The target is a STAS domain-containing protein from Gammaproteobacteria.

Target sequence: MQTGKLLAAAAEQTYVLKLVGDVRLTLCCTLDKLFEEIFSSKLQSIVIDLTEAINLDSTTLGLLARVAMKARQEGVSTPTIVSSNSDITQLLHSMGFEQYFVIVSRPIKGFEQLEEIPQLSGSEDHIRHQVLNAHRVLMDMNEHNREAFHSVVQALEACSTPEPHH

Starting minibinder sequence: SEEIMLYEVVDLLEKIISIGLLKPGKPFEEAVSSIIESIKGYKDLKEKIKKILEKVLKKYPSEENRKVIDKFMEKLK

Here is the predicted structure of the unmutated complex.
Amino acid sequence: MQTGKLLAAAAEQTYVLKLVGDVRLTLCCTLDKLFEEIFSSKLQSIVIDLTEAINLDSTTLGLLARVAMKARQEGVSTPTIVSSNSDITQLLHSMGFEQYFVIVSRPIKGFEQLEEIPQLSGSEDHIRHQVLNAHRVLMDMNEHNREAFHSVVQALEACSTPEPHH
Amino acid sequence: SEEIMLYEVVDLLEKIISIGLLKPGKPFEEAVSSIIESIKGYKDLKEKIKKILEKVLKKYPSEENRKVIDKFMEKLK
């Protein structure tokens, strides 16, 4: 399976993030940093291009959902997802993404110079926190997701209990 | 669909168990056992979990880890 990568560009108050290949939790630290940079700017709209994604894991999906929730808080327009692969679109629908994103099947024009975002290494603790937070976000989207992921979150919370501090 | 969601949960199990074996405890074991119980009725997922458990034990071999993994294997029956 092709290793996933992220490409991005910003132009005319629109930020485009493109996910390519098999995008998994190994990119969670990169996505987290990228989302901080997106919302530190004055963007009006966000486009997530999934037309070259082969697979997205639930951690990646939870981080994308966090983008939509943050956009609402910041007064940014509802983000758009471009998806032309029926398996990817079905995955999005299965988790209720149509309630948080505008999902379209047409390619994005005007962003020919997307640049690859270098993958960041994260500590095991940072990755654990991102995985946990992503699934908490998924659970908060609807009851179907809550039932699907509650045991995962409980297991991660049991693993992530910090030791007492002095 | 629900089946798609269960595949996502199983794909995450390897990471969850690898993390939990660093600090094993009853809440962790019970949470993972609950996940296994909820999805073991799906034949393809049951086999995938078995391979994950074997892989994790091979990667982190110890008598303590073997005991935990054996508990999860029993839940798959």

Every structure and binding effect described here is a computed prediction, and none has been measured.

If the binder mutant p.Lys15Glu were built, would it beat the starting design at binding the target?

Prediction: Probably not; it would fall short. Lys15, on the binder's first helix, rests against target Leu25 and forms a salt bridge with target Glu124. Glutamate keeps the Leu25 contact but cannot pair with another acid, and the lost bridge is the likely cost. The starting design remains the current lead.

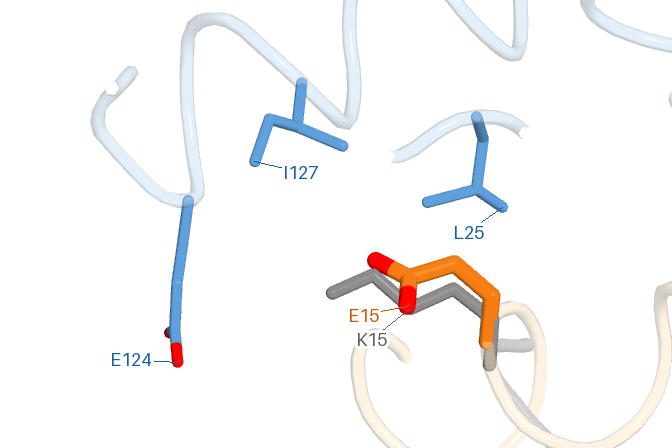
Close-up of p.Lys15Glu with target Leu25, Glu124 and Ile127, showing the old side chain in gray, the new one in orange and target residues in blue. Only one of the repeated predictions is pictured each time, with dashes for its possible hydrogen bonds; the text counts only contacts that most of the models share.

What is the effect of p.Val9Ile on binding?

Prediction: Neutral. At this first-helix position, valine and isoleucine both lie against target Phe149 and Val152. The extra carbon finds no new partner, which may be why it adds nothing. Val9 stays.

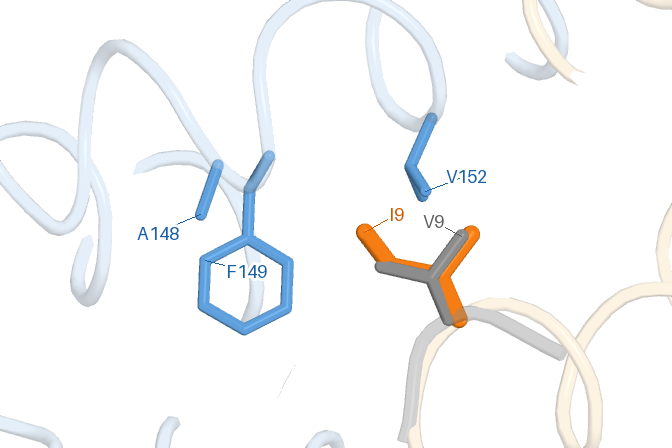
The p.Val9Ile replacement beside target Ala148, Phe149 and Val152.

Would p.Ile4Arg bind the target any differently from the current lead?

Prediction: No, essentially no differently. Near the start of the first helix, Ile4 touches target Gln90, whereas arginine leans on target Leu91. Elsewhere, binder Phe28 picks up target Ala158, while binder Glu8 loses contact with target Leu91 and Met95. The gains and losses seem to cancel, and the replacement is not kept.

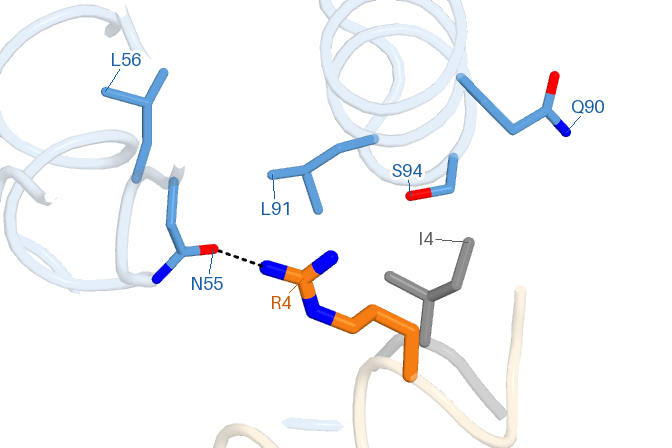
The p.Ile4Arg replacement with target Asn55, Leu56, Gln90, Leu91 and Ser94.

Is p.Met5Glu + p.Ala31Pro a better binder, a worse binder or an equivalent one?

Prediction: A far worse binder. In the current lead, Met5 of the first helix nestles among target Met95, His144, Asn145, Ala148 and Phe149, and Ala31 of the second helix meets target Gln154 and Ala155. The mutant cannot be placed reliably on the target. Glutamate would bring a charge into a largely nonpolar pocket, and proline tends to break helices, so either could be responsible. Both are dropped.

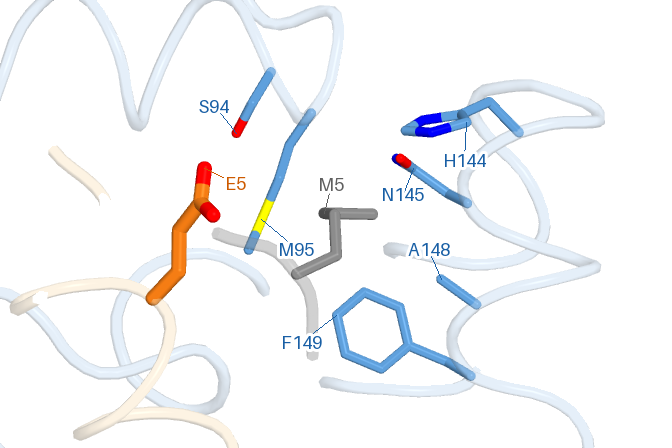
The p.Met5Glu replacement laid onto the earlier design's pose, among target Met95, His144, Asn145, Ala148 and Phe149.

Where should p.Ile19Val + p.Lys23Asn rank against the current lead for binding?

Prediction: Far below it. Ile19, on the first helix, contacts target Arg128 and Cys159, while Lys23 sits in a binder loop with no lasting hold on the target. With both replaced, no convincing bound arrangement emerges. It is tempting to blame the shorter side chain at position 19, but this mutant cannot separate the two replacements, and neither is retained.

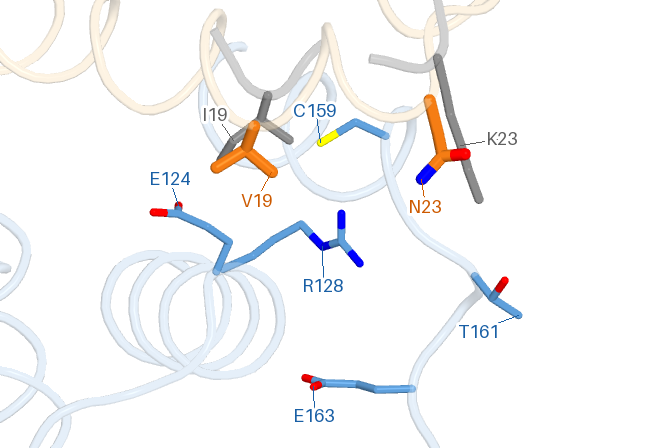
The p.Ile19Val + p.Lys23Asn replacements with target Glu124, Arg128, Cys159, Thr161 and Glu163.

In which direction does p.Lys23Leu push binding?

Prediction: Sharply downward. Although the loop lysine has no steady target partner, exchanging it for leucine leaves the binder without a dependable position on the target. The contacts do not explain this. It does raise the possibility that losing Lys23 was enough to sink the previous mutant too. The current lead stands.

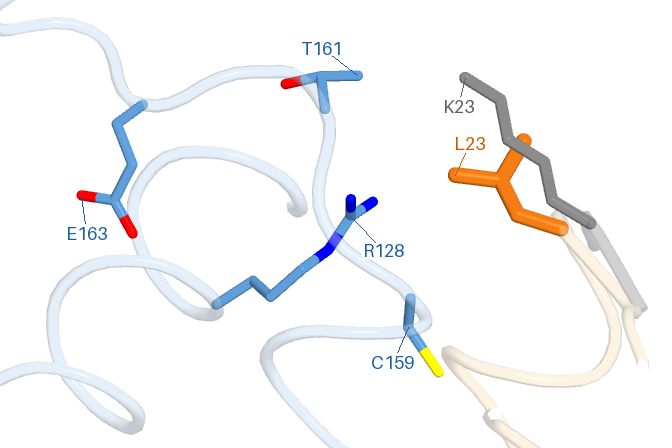
The p.Lys23Leu replacement with target Arg128, Cys159, Thr161 and Glu163.

Suppose p.Ile4Ser were made: would it outdo the current lead at binding?

Prediction: Probably not; it would be weaker. Serine gives up isoleucine's contact with target Gln90 and finds no stable substitute. Binder Asp11 gains a salt bridge with target Arg24, and binder Glu8 again parts from target Leu91 and Met95. The arginine mutant loses those same Glu8 contacts without penalty, so the likelier problem is that serine is too small to reach the target. Ile4 stays.

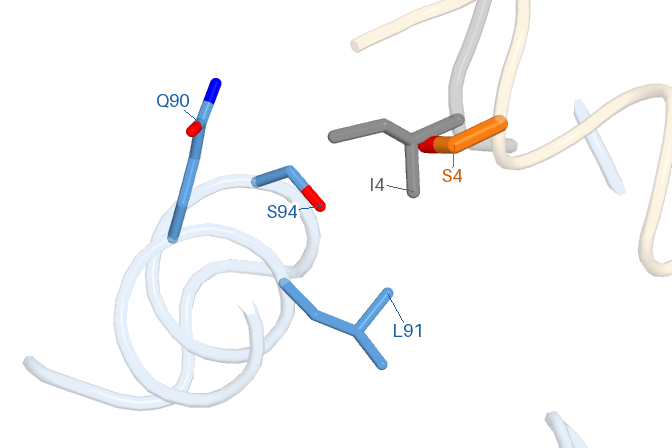
The p.Ile4Ser replacement near target Gln90, Leu91 and Ser94.

In a word or two, what effect does p.Ile4Tyr have on binding?

Prediction: Strongly positive. Where isoleucine meets only target Gln90, tyrosine lies against target Leu61 and Leu91 and hydrogen-bonds to the backbone of target Leu56 and Ser58. A broad ring tipped with a hydroxyl appears well suited to a patch that mixes greasy side chains with available polar groups.

Elsewhere, binder Ile16 gains target Ala155 and binder Phe28 gains target Ala158. Binder Met5 loses target Asn145, and binder Glu8 loses target Leu91 and Met95. This mutant becomes the current lead.

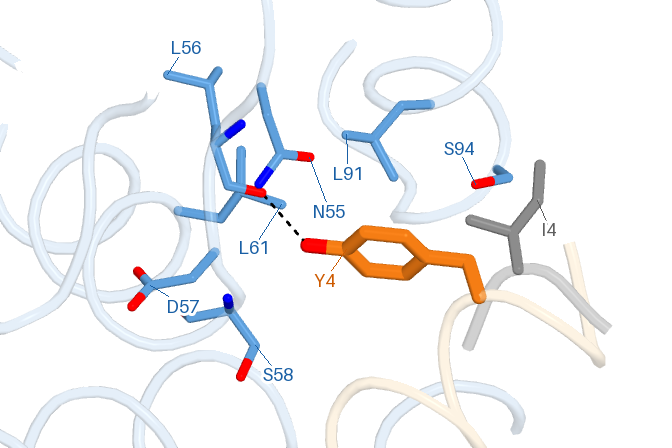
The p.Ile4Tyr replacement with target Leu56, Asp57, Ser58, Leu61 and Leu91.

With Tyr4 in place, would p.Leu12Phe change how tightly the binder holds the target?

Prediction: Yes, it would hold much more tightly. Leu12, midway along the first helix, touches target His135 and Val152. Phenylalanine keeps both and extends to target Val131 and Phe149, suggesting that it fills a hydrophobic hollow more completely.

The binder also shifts on the target. Its Tyr4 trades the backbone hydrogen bonds to target Leu56 and Ser58 for a hydrogen bond to target Asp87, settling against that residue and target Gln90, while binder Glu8 leaves target Asp57. The current lead now carries Tyr4 and Phe12.

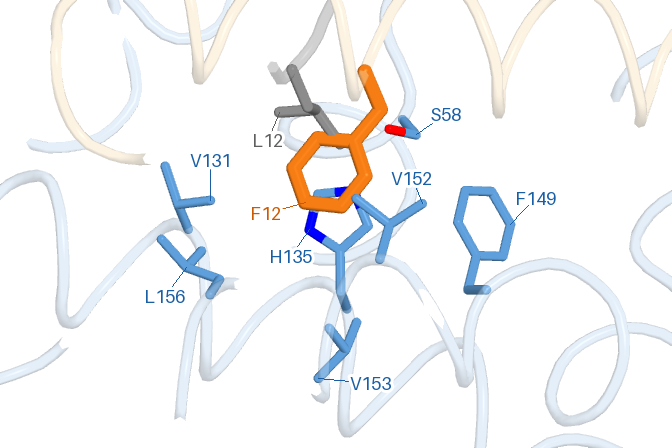
The p.Leu12Phe replacement among target Val131, His135, Phe149, Val152 and Leu156.

How does p.Lys15Phe + p.Lys23Leu rate as a binder: better, worse or equivalent?

Prediction: Much worse. In the shifted arrangement, binder Lys15 touches target Leu25 and forms a salt bridge with target Asp57, but also sits near the positive charge of target Arg24. Binder Lys23 only grazes target Cys159. The mutant yields no trustworthy complex. Since p.Lys23Leu alone is very damaging in the starting design, we cannot judge Phe15 from this result. Neither replacement goes forward.

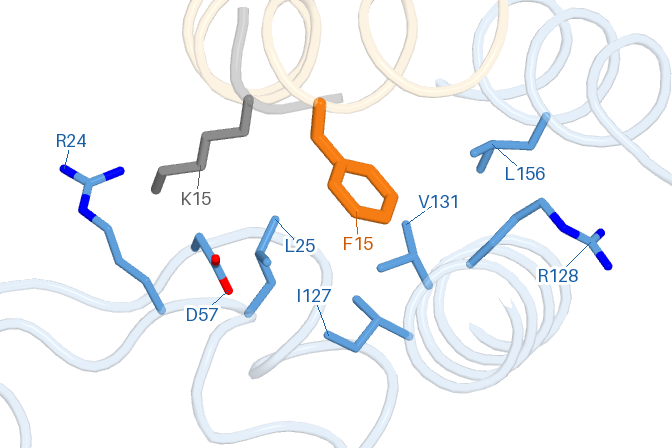
The p.Lys15Phe replacement with target Arg24, Leu25, Asp57, Ile127 and Arg128.

How should p.Ile16Val be ranked against the current lead in binding?

Prediction: Level with it. Ile16, on the first helix, makes only glancing contact with target Val131 and Val152. Valine meets target Leu156 instead, as binder Phe12 now also does. In exchange, binder Ala31 and Ile35 lose target Val152, and binder Ser34 loses its hydrogen bond to target Ser151. It looks like an even trade, and the current lead is unchanged.

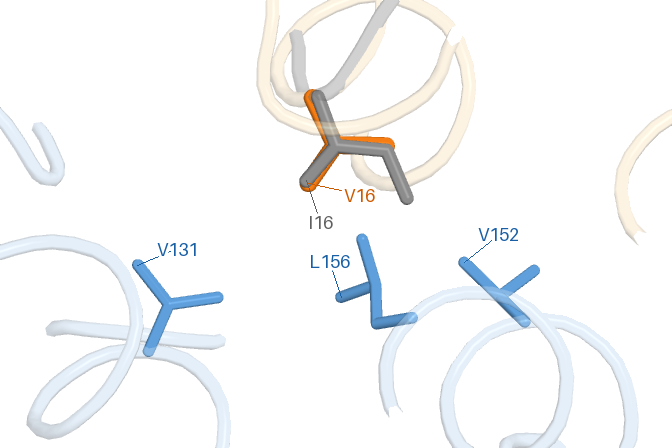
The p.Ile16Val replacement beside target Val131, Val152 and Leu156.

Which way does p.Lys23Trp move binding?

Prediction: A long way down. The lysine merely brushes target Cys159, yet with tryptophan there the binder's placement becomes uncertain. Every mutant lacking Lys23 has fared this way. Perhaps lysine supports the loop's shape or supplies a useful charge, but the contacts leave the cause open. Lys23 is retained.

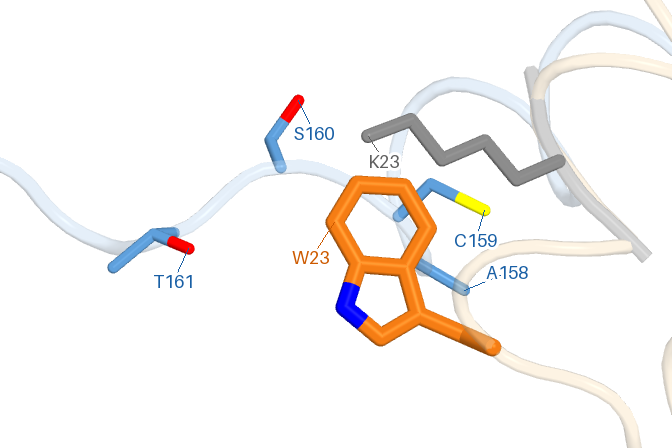
The p.Lys23Trp replacement laid onto the earlier design's pose, with target Ala158, Cys159, Ser160 and Thr161.

If we built p.Tyr4Phe + p.Leu21Glu, would it bind better than the current lead?

Prediction: Probably not; it would fall behind. Phe4 still lies against target Asp87, Gln90 and Leu91, but without the hydroxyl it loses the hydrogen bond to Asp87. In the binder's loop, Leu21 rests on target Glu124 and Arg128, with a backbone hydrogen bond to the latter. Glu21 swaps these contacts for a salt bridge with Arg128, at the price of a negative charge near Glu124.

Binder Leu13 also gains target Val152, and binder Ile19 loses target Leu25. Lost hydrogen bonds, lost packing and repulsion could all contribute, so neither replacement can be singled out. Both are set aside.

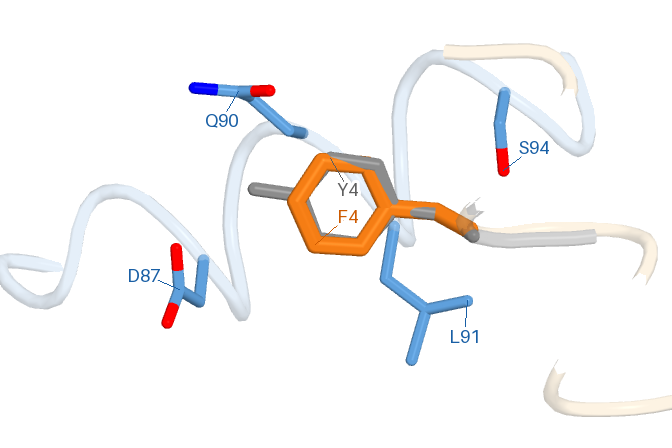
The p.Tyr4Phe replacement with target Asp87, Gln90, Leu91 and Ser94.

What, briefly, is the effect of p.Phe12Asp on binding?

Prediction: Strongly negative. Phe12 sits among target Val131, His135, Phe149 and Val152, and with aspartate in its place no reliable binding mode is found. A short, charged side chain would probably leave the hollow unfilled and be costly to strip of water. The current lead keeps Phe12.

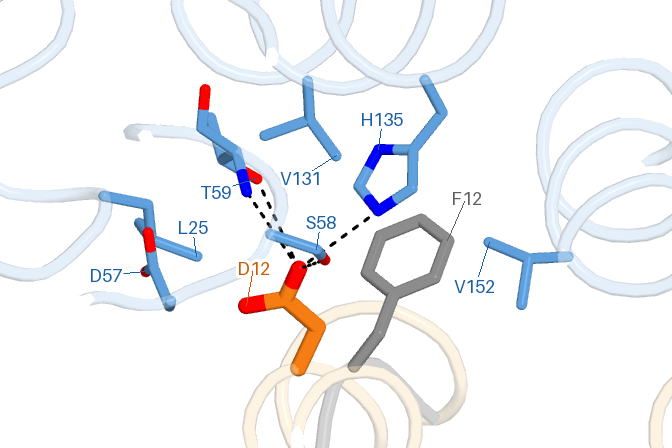
The p.Phe12Asp replacement with target Asp57, Ser58, Val131, His135 and Val152.

Would p.Leu13Lys make any difference to binding?

Prediction: Yes, binding would be far weaker. Leu13, on the first helix, scarcely reaches target Val152, yet the lysine mutant has no well-defined position on the target. So slight a contact hardly accounts for the result. Leucine may help hold the binder's own helices together, or a charge may be unwelcome beside this nonpolar surface. Leu13 stays.

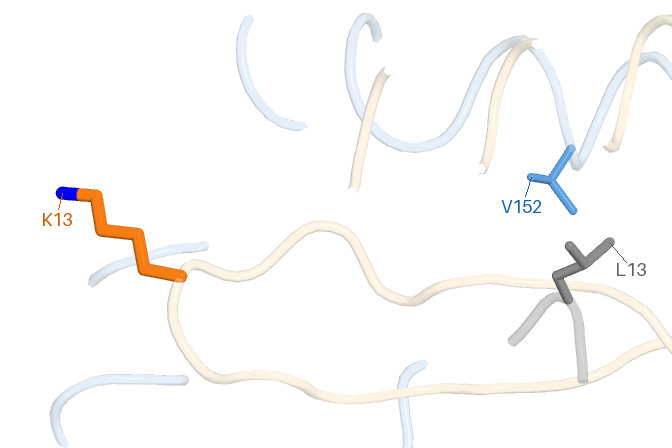
The p.Leu13Lys replacement laid onto the earlier design's pose, beside target Val152.

Does p.Lys15Glu + p.Ile16Val give a better, worse or equivalent binder?

Prediction: A better binder. Glu15 keeps the contact with target Leu25 and turns lysine's repulsion from target Arg24 into a salt bridge. It gives up the bridge to target Asp57 and now lies against that like charge. Val16 again exchanges faint contacts with target Val131 and Val152 for target Leu156. Binder Asp11 also pairs with target Arg24, binder Phe12 reaches target Leu156, and binder Leu21 reaches target Val131. Binder Ser34 and Ile35 lose target Ser151 and Val152, respectively.

Because p.Ile16Val alone is neutral, the gain probably depends on Glu15, by itself or together with Val16. Recall that p.Lys15Glu lowers predicted binding in the starting design, where lysine pairs with target Glu124. The shift that comes with Phe12 gives this position different neighbours, which may explain the reversal. Both replacements are kept.

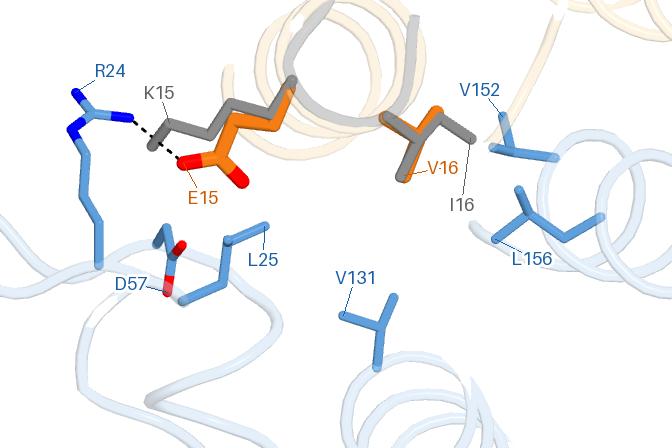
The p.Lys15Glu + p.Ile16Val replacements with target Arg24, Leu25, Asp57, Val131, Val152 and Leu156.

The best design overall is therefore p.Ile4Tyr + p.Leu12Phe + p.Lys15Glu + p.Ile16Val. It is predicted to bind far better than the starting design, and its interface is modelled with confidence.

Final sequence: SEEYMLYEVVDFLEEVISIGLLKPGKPFEEAVSSIIESIKGYKDLKEKIKKILEKVLKKYPSEENRKVIDKFMEKLK

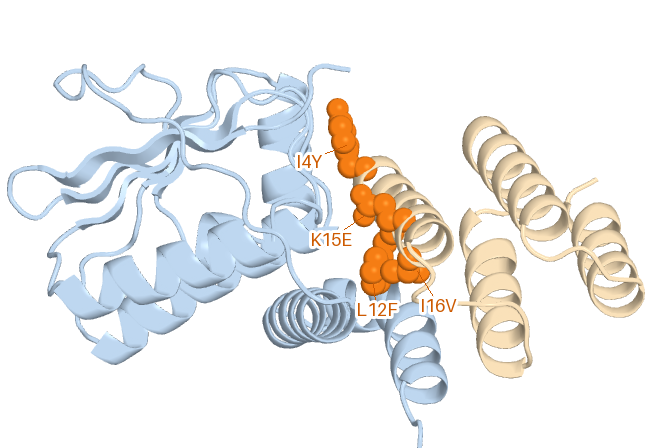
The whole final complex, with the target in pale blue, the binder in pale orange and the side chains that differ from the start as orange spheres.

So what does this target want from a binder? The predictions favor a helix anchored by aromatic side chains at positions 4 and 12. Tyrosine at 4 covers target Gln90 and Leu91 while hydrogen-bonding to target Asp87, and phenylalanine at 12 fills the hollow lined by target Val131, His135, Phe149, Val152 and Leu156. Between them, binder Met5 and Val9 supply nonpolar contact around target Ala148 and Phe149. Valine and isoleucine serve about equally at binder positions 9 and 16. With both aromatics and Val16 present, the predictions favor glutamate at 15, joining binder Asp11 opposite target Arg24, while Leu21 in the binder's loop lies across target Glu124, Arg128 and Val131.

On the binder, the predictions argue against serine at 4, aspartate at 12, lysine at 13 and replacing Lys23, however little that residue touches the target. They also disfavor p.Met5Glu + p.Ala31Pro and p.Tyr4Phe + p.Leu21Glu, though only as pairs. The preferred charge at position 15 appears to depend on how the helix sits, so it deserves a fresh look whenever the binder shifts.